Reading an antibody interface with flavin-dependent thymidylate synthase

The starting design is an antibody Fv, with a heavy chain (HC) and a light chain (LC), set against flavin-dependent thymidylate synthase from Bacillota. All structures here are computed, and each change's effect is inferred from the modelled interface, not measured.

Target: MLVTLKQATPDPIKTIAKIASICYDSDPKNPLGLVTHLYRNGHHSVFEHIYFTFKIEGISRACSHQLVRHRHCSFTQRSQRYCSEDGFGFVTPPSIENDEELDHYEDYMRTFVAPNYVELQTMGVPNEDARYILPNACETSLYLSCNLRELIHMANERLCMRAQWEIRELVKQMVSLVDPELQFMLVPKCESGRIICHTPCANREV

Starting design: VH: QVQLQESGPGLVKPSETLSLTCSISGVSISDYLWSWIRQSPGKGLEWIGYISDDGTTKYNPSLKSRLTISVDTSKNQFSLKITSVTAADTAVYYCASHEGQQRRHLDYWGQGTPVTVSS VL: EIVLTQSPATLSVSPGGRASLSCRASQSVYYSFSWYQQKPGQAPRLVIYGIDIRGTDISPRFSGSRSGTDFNLTISRMQSGDFAVYFCQQGYRYPLTFGQGTKLEIK

Co-folded model of the target and the binder:
């Protein structure tokens, strides 16, 4: 998994504070204090003025399927219709951990799935149909653009220990790349102090 | 390959000015933020301050009154001055890079230059 | 300023063993937490950033974790090149601050 921050609004704290101060026709003397106040008091519309673009590589198509459900983000993904998956990489889940399980999983991918995909292409089956035998584990690449309000929402939902392990790791890498002054807002819901978790997690690792 | 090299006098007299230069190769000075860090004998690492290519600085408050960090984009160099030095300023001085303002870890380090403050 | 407290000051580990180093932050630093390795006569080298993201060319034997304000660096299958001093660092607030170091030595 590789995540790269391609674009971000410069000086986001100062930018938010400047935009928010238009209501008061004054320049804020404590930009971080103002932004913290806006966040804690639910005035989140100003965060829509802060944008990010990430390049995401080496995630499974299963992960990308969950990720693209964040409807207020923009995505451009590598197409299995137009691109060949000859020599595709695949993601191995952490629950496939002992040598027997790993051998079974990897052998299936390398000796059965990959050759049969190529055989379908050799028979003249177009990529858009040959892809029907490709697994959920098939690696993919995409660009994601979102504003800060959407990134906050994504962090609240996907950083929870109950979220699927791959999308949780992806979102964690995304939030780790942004300006540290924003990171206090980019937390799971249970760390926000507002929601009682009725299904508490065992010892949490980040 | 990004490389950083510290240069300057290894010995400075008390009350005088410590002056160091960091030469950067393999990248443009505009690509990163640039920090000075020092390491005292028997003490840990201390961040001194950073500079950006446009001359914007941030200094450790503990040293702020005595610090000047400057940049020369034409020479791909940045420099450190500490005035009124004492024995407490004896350390190994490192220059290092940050990958932009969103990242506050130090990716590339110089090899370090020892500076002794002594009569 | 944010104080980082490392423990233990010195840790003895046999070659091939497993090391776990601790660092506690005086307040939350979120994802702005890093680990550095320093060998004698050398500059520090970035090992981990973002709590658990390995730096360039860092072996998978190195891993990072967090529980609240407590951070750990774990090194599995210790090799001769891993015996060094390790520093933690926070990047959440200026001034940037470092822990005092943990010396990892051969048992």
């Amino acid at each position: 998994m590789l995540v790269t921050l391609k674009q971000a609004t410069p000086d986001p704290i100062k930018t938010i504070a400047k935009i928010a101060s238009i209501c008061y026709d004054s320049d804020p003397k404590n930009p971080l204090g103002l932004v913290t106040h806006l966040y804690r008091n639910g005035h989140h519309s100003v965060f829509e003025h802060i944008y990010f673009t990430f390049k995401i590589e080496g995630i499974s198509r299963a992960c990308s399927h969950q990720l693209v459900r964040h409807r207020h983000c923009s995505f451009t993904q590598r197409s299995q219709r137009y691109c060949s998956e000859d020599g595709f990489g695949f993601v191995t889940p952490p629950s496939i951990e002992n040598d027997e399980e790993l051998d079974h999983y990897e052998d299936y991918m390398r000796t059965f799935v990959a050759p049969n995909y190529v055989e379908l292409q050799t028979m003249g089956v177009p990529n858009e149909d040959a892809r029907y035998i490709l697994p959920n584990a098939c690696e993919t690449s995409l660009y994601l653009s979102c504003n800060l309000r959407e990134l906050i929402h994504m962090a609240n939902e996907r950083l929870c220990m109950r979220a699927q392990w791959e999308i949780r790791e992806l979102v964690k890498q995304m939030v780790s790349l942004v300006d540290p002054e924003l990171q206090f807002m980019l937390v799971p819901k249970c760390e926000s102090g507002r929601i009682i978790c009725h299904t508490p997690c065992a010892n949490r690792e980040v | 390959q990004v490389q950083l090299q510290e240069s300057g006098p290894g010995l400075v007299k008390p009350s005088e000015t410590l002056s160091l230069t960091c030469s950067i190769s393999g990248v443009s000075i505009s690509d990163y933020l640039w920090s000075w860090i020092r390491q005292s004998p028997g003490k840990g690492l201390e961040w001194i301050g950073y500079i950006s290519d446009d001359g914007t600085t941030k200094y450790n408050p503990s040293l702020k009154s005595r610090l000047t960090i400057s940049v020369d984009t034409s020479k791909n160099q940045f420099s450190l001055k500490i005035t009124s030095v004492t024995a407490a300023d004896t350390a190994v001085y490192y220059c290092a890079s940050h990958e932009g303002q969103q990242r506050r870890h130090l990716d590339y380090w110089g090899q370090g230059t020892p500076v002794t403050v002594s009569s | 300023e944010i104080v980082l407290t490392q423990s233990p000051a010195t840790l003895s580990v046999s070659p091939g063993g497993r090391a776990s180093l601790s660092c506690r932050a005086s307040q939350s630093v979120y994802y702005s937490f890093s680990w550095y390795q320093q060998k004698p006569g050398q500059a520090p080298r970035l090992v981990i950033y973002g709590i658990d993201i390995r730096g360039t060319d860092i072996s998978p034997r190195f891993s990072g974790s967090r529980s609240g304000t407590d951070f750990n660096l774990t090194i599995s299958r210790m090799q001769s090149g891993d015996f060094a001093v390790y520093f933690c660092q926070q990047g959440y607030r200026y001034p940037l601050t470092f822990g005092q170091g943990t010396k990892l030595e051969i048992k």

Numbering is sequential along each chain, and residues without a chain label are the target's. The Fv sits mainly on the largely helical stretch from E169 to V187. In CDR-H3, HC R104 forms salt bridges with D179 and E181. In CDR-L1, LC Y30, Y31 and S32 surround Q183, while LC D52 in CDR-L2 pairs with K172.

We begin with LC Y31F: the complex is predicted to form far less readily. The tyrosine lies against V175, S176 and Q183 and hydrogen-bonds to the L186 backbone. Phenylalanine lacks only the hydroxyl, yet the model cannot place this candidate reliably, suggesting that the hydroxyl helps anchor the ring.

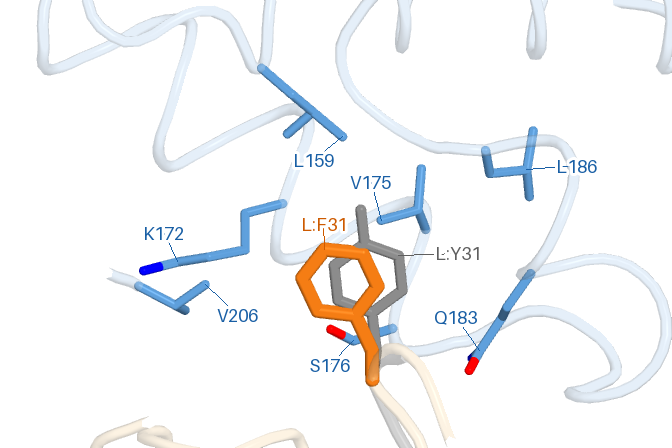
LC Y31F near V175, Q183 and L186, with the old side chain gray, the new one orange and target residues blue. In every panel, a dashed line is a polar contact in that particular model; some don't hold up in repeat predictions, and the text doesn't count them.

For HC Q102E, HC R103G and LC D52L together, the predicted verdict is greatly reduced binding. No dependable pose emerges. Glutamate may be repelled by D179, which HC Q102 touches, glycine may loosen the loop, and leucine cannot keep the K172 salt bridge. We cannot separate these effects.

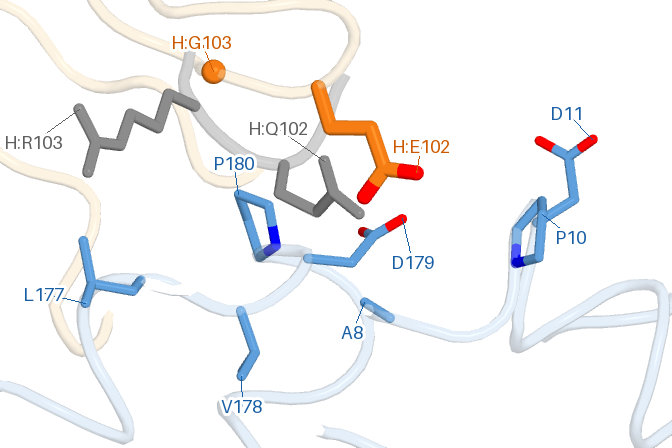
HC Q102E and R103G near L177, V178 and D179, with the variant laid onto the earlier pose.

The LC S32A variant's modelled grip is tighter than before. Alanine gives up a side-chain hydrogen bond to Q183 but keeps the backbone bond and the contact with P180, and LC G50 gains a backbone hydrogen bond to K172. A methyl group plausibly suits the nonpolar proline ring better than a hydroxyl does. This becomes the working design.

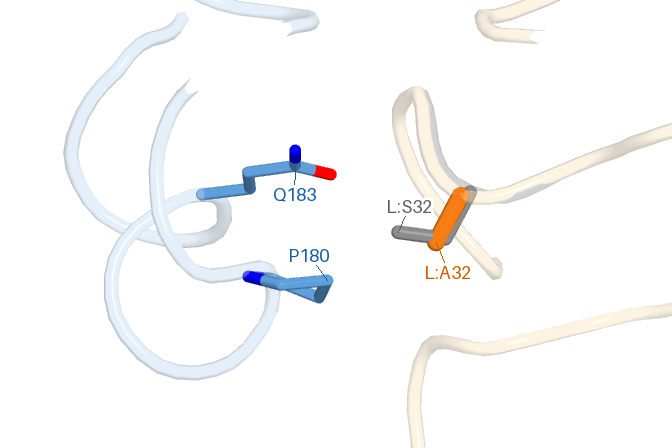
LC S32A beside P180 and Q183.

If HC R103A and LC Y30F are introduced, binding is expected to improve. Alanine settles against L177, which arginine only grazes, while phenylalanine keeps Q183 and F184 but loses V187. Less polar side chains may suit these hydrophobic neighbours, though neither change is tested alone. HC E99 and LC Y49 gain contacts, while the LC G50 and LC Y31 hydrogen bonds to K172 and L186 drop out, so the latter bond is not present in every favorable model. Both changes are kept.

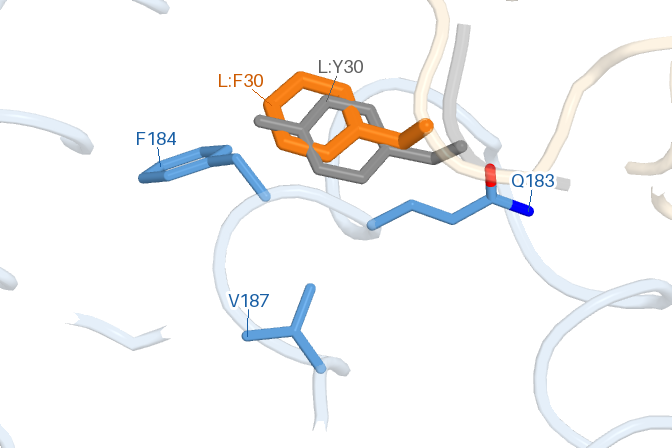
LC Y30F with Q183, F184 and V187.

With HC H105Y, the complex is predicted to form less readily. Histidine brushes S176, and the larger tyrosine merely brushes S176 and L177. LC D52 also loses its packing against K172, so the added bulk may disturb the fit. Histidine stays.

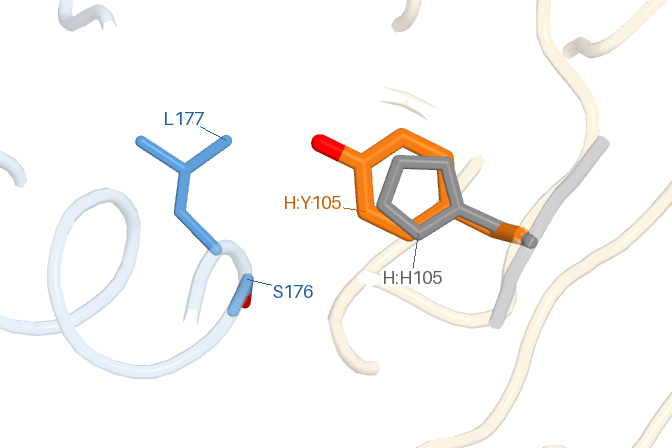
HC H105Y near S176 and L177.

The computed verdict on LC A32S, I53V and Y92H is reduced binding. Serine restores its hydrogen bond to Q183, but valine reaches only Q173 where isoleucine also meets K172, and histidine loses tyrosine's close contact with P180 and E181. The salt bridge from HC R104 to E181 goes too. The regained bond apparently cannot offset these losses, and the candidate is dropped.

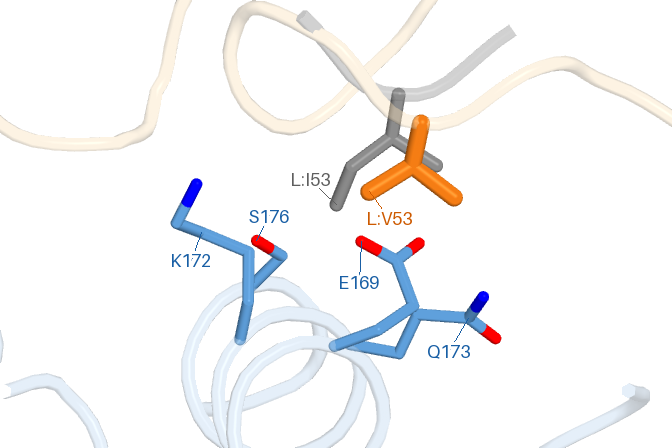
LC I53V near K172 and Q173.

The LC Y31L and Y49L variant's predicted grip is much looser, and its placement is uncertain. Leucines replace the rings resting on Q183 and, from the framework, on S176. Losing LC Y31 could be explanation enough, although the second change may contribute.

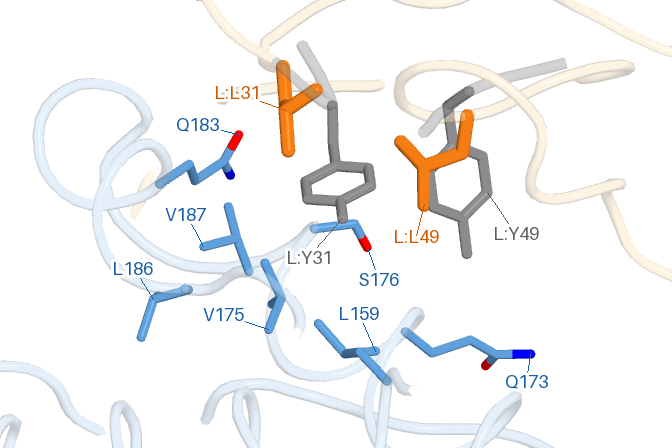
LC Y31L and Y49L near V175, S176 and Q183.

If HC W34F, HC G100K and LC R93Q are introduced, modelled binding improves. Neither HC position touches the target steadily before or after, and LC R93 gives up only a glancing contact with target L32, so direct contacts do not explain the gain. However, HC Q101 now meets P10 and hydrogen-bonds to the D11 backbone, while HC Q102 leaves T9 and V178 to bond to the L5 backbone. The changes may reposition CDR-H3, and all three enter the working design.

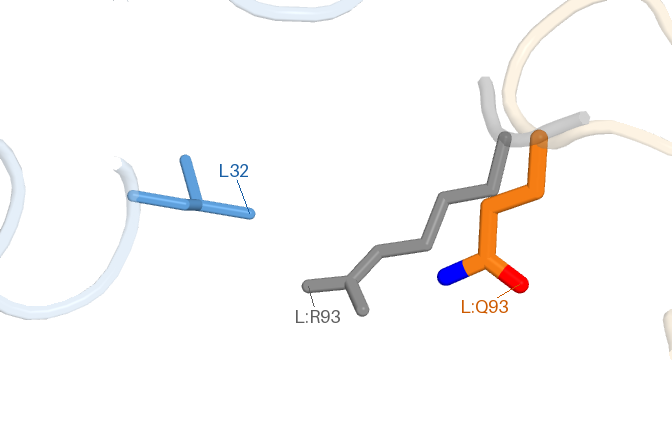
LC R93Q and target L32.

With LC Y49F and G50A, the complex is expected to form less readily. Either ring only skims L177, and alanine keeps glycine's backbone hydrogen bond to K172, present again in the working design. These local contacts reveal no cause, but HC Q101 loses its bond to D11. Neither change is kept.

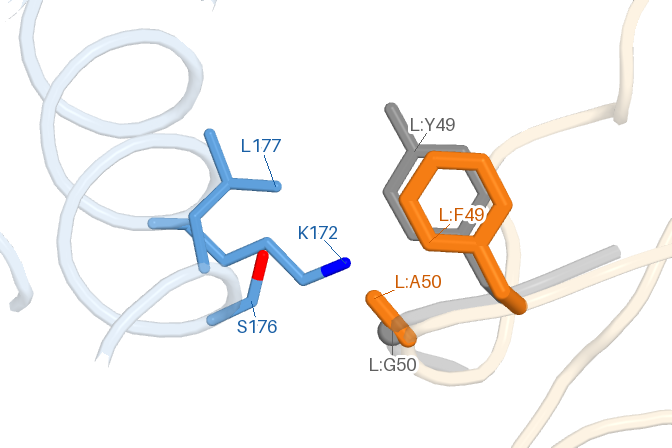
LC G50A and Y49F near K172, S176 and L177.

For HC A103P with LC Y49F, the predicted verdict is reduced binding. HC A103 by now both rests on L177 and shares a backbone hydrogen bond with it. Proline, which has no amide hydrogen and restricts the backbone, loses both. LC F49 still skims L177, and the D11 bond disappears again, so the phenylalanine may share responsibility. The working design stands.

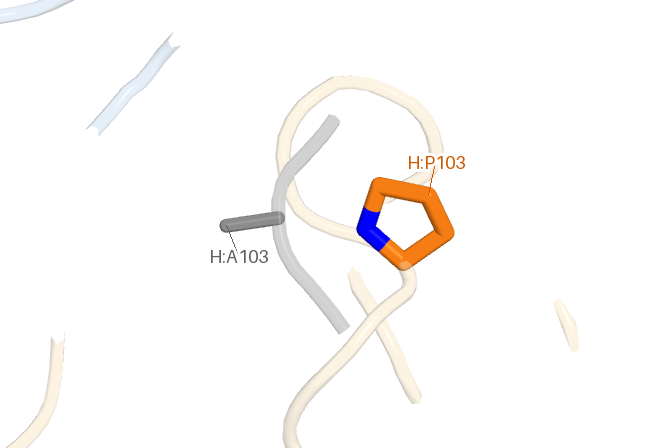
HC A103P, with the old binder laid onto the new pose and no target residue close enough to draw.

The HC Q102Y, LC Y49K and LC Y92F variant's computed grip is far looser, with no trustworthy pose. A bulky ring replaces the glutamine bonded to L5, a charge appears near L177, and the ring on P180 loses its hydroxyl. Any of these could be responsible.

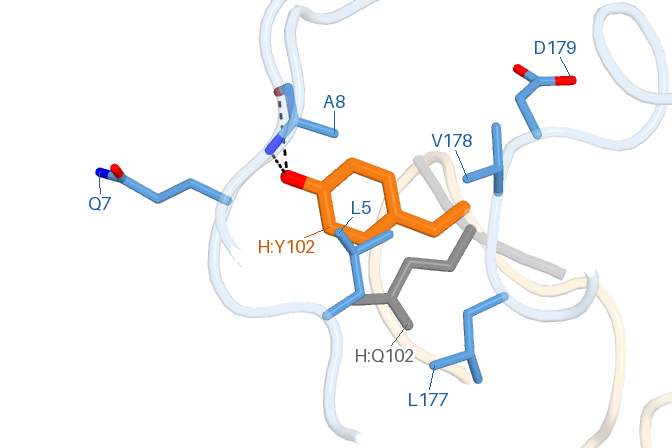
HC Q102Y near L5, A8 and V178.

If HC R104S and LC Y31Q are introduced, binding is predicted to weaken sharply, and the model finds no settled arrangement. Serine cannot replace arginine's salt bridge to D179. Glutamine can hydrogen-bond but lacks the broad ring of LC Y31, which in the working design touches K172, V175, S176 and Q183 and again bonds to L186.

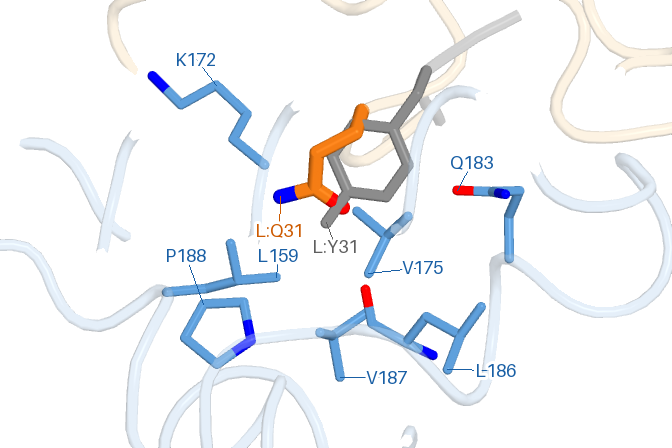
LC Y31Q near V175, Q183 and L186.

With LC Y31E and Y92G, the modelled complex forms far less readily, and its geometry is unreliable. Glutamate brings charge to a partly hydrophobic site, and glycine leaves no side chain to cover P180. Both losses of aromatic surface probably matter.

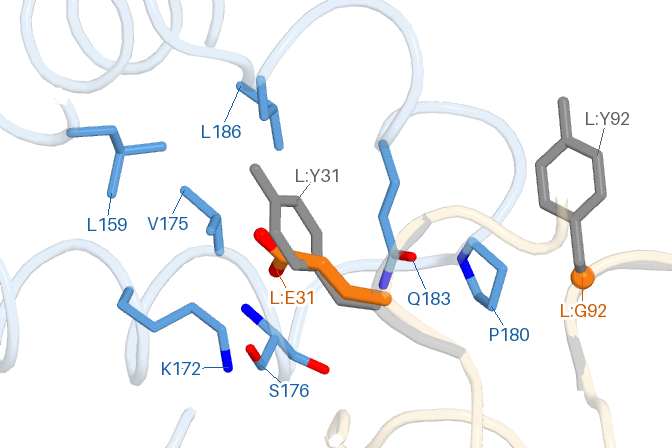
LC Y31E and Y92G near V175, P180 and Q183, with the variant laid onto the earlier pose.

The predicted verdict on LC Y31V alone is greatly reduced binding, again without a credible pose. Valine is hydrophobic but probably too short to fill the tyrosine's place, and it has no hydroxyl for L186. Taken with the phenylalanine result, this suggests that hydrophobicity is not enough here.

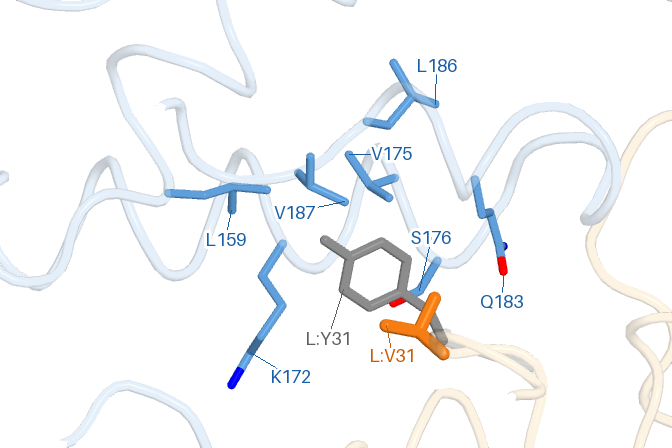
LC Y31V near V175, Q183 and L186.

The HC R104I, LC Y31I and LC D52E variant's expected grip is much looser, and the model cannot position it with confidence. The isoleucines remove the groups that bond to D179 and L186. Glutamate keeps the charge that pairs with K172, but its greater length might worsen repulsion from E169. Its own effect is hidden by the other changes.

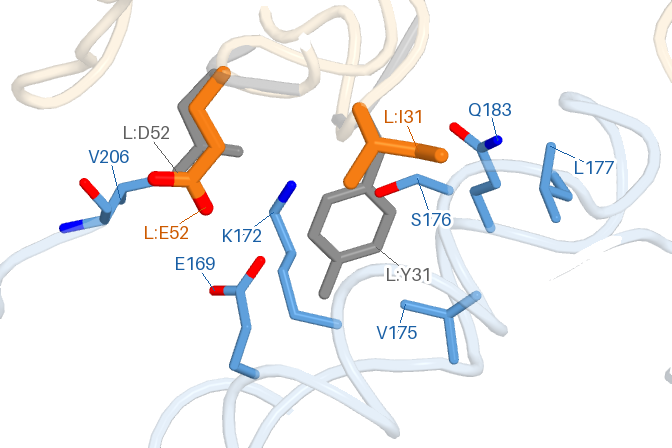
LC Y31I and D52E near E169, K172 and Q183, with the variant laid onto the earlier pose.

The best design overall carries HC W34F, G100K and R103A with LC Y30F, S32A and R93Q. It is predicted to bind far better than the start, with a confidently modelled interface.

Final design: VH: QVQLQESGPGLVKPSETLSLTCSISGVSISDYLFSWIRQSPGKGLEWIGYISDDGTTKYNPSLKSRLTISVDTSKNQFSLKITSVTAADTAVYYCASHEKQQARHLDYWGQGTPVTVSS VL: EIVLTQSPATLSVSPGGRASLSCRASQSVFYAFSWYQQKPGQAPRLVIYGIDIRGTDISPRFSGSRSGTDFNLTISRMQSGDFAVYFCQQGYQYPLTFGQGTKLEIK

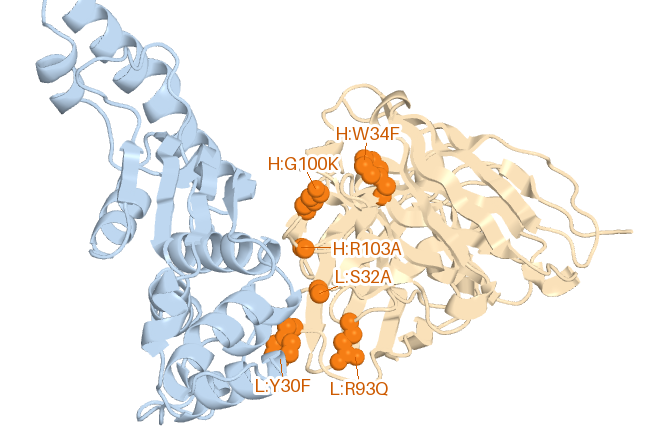
The whole final complex, with the target pale blue, the binder pale orange and side chains that differ from the start as orange spheres.

What does this target want? Most clearly, the predictions favor tyrosine at LC 31, with a ring for V175 and Q183 and a hydroxyl for the L186 backbone, and they prefer alanine to serine at LC 32 beside P180. On evidence from combined changes, they favor aromatic rings at LC 30 and 92, isoleucine at LC 53 against Q173, and alanine at HC 103 against L177. They also support keeping the glutamines at HC 101 and 102 for the D11 and L5 backbones, and the charges of HC R104 and LC D52 for D179 and K172. Avoid replacing LC Y31 or putting tyrosine at HC 105, and be wary of proline at HC 103 or changes to LC Y49.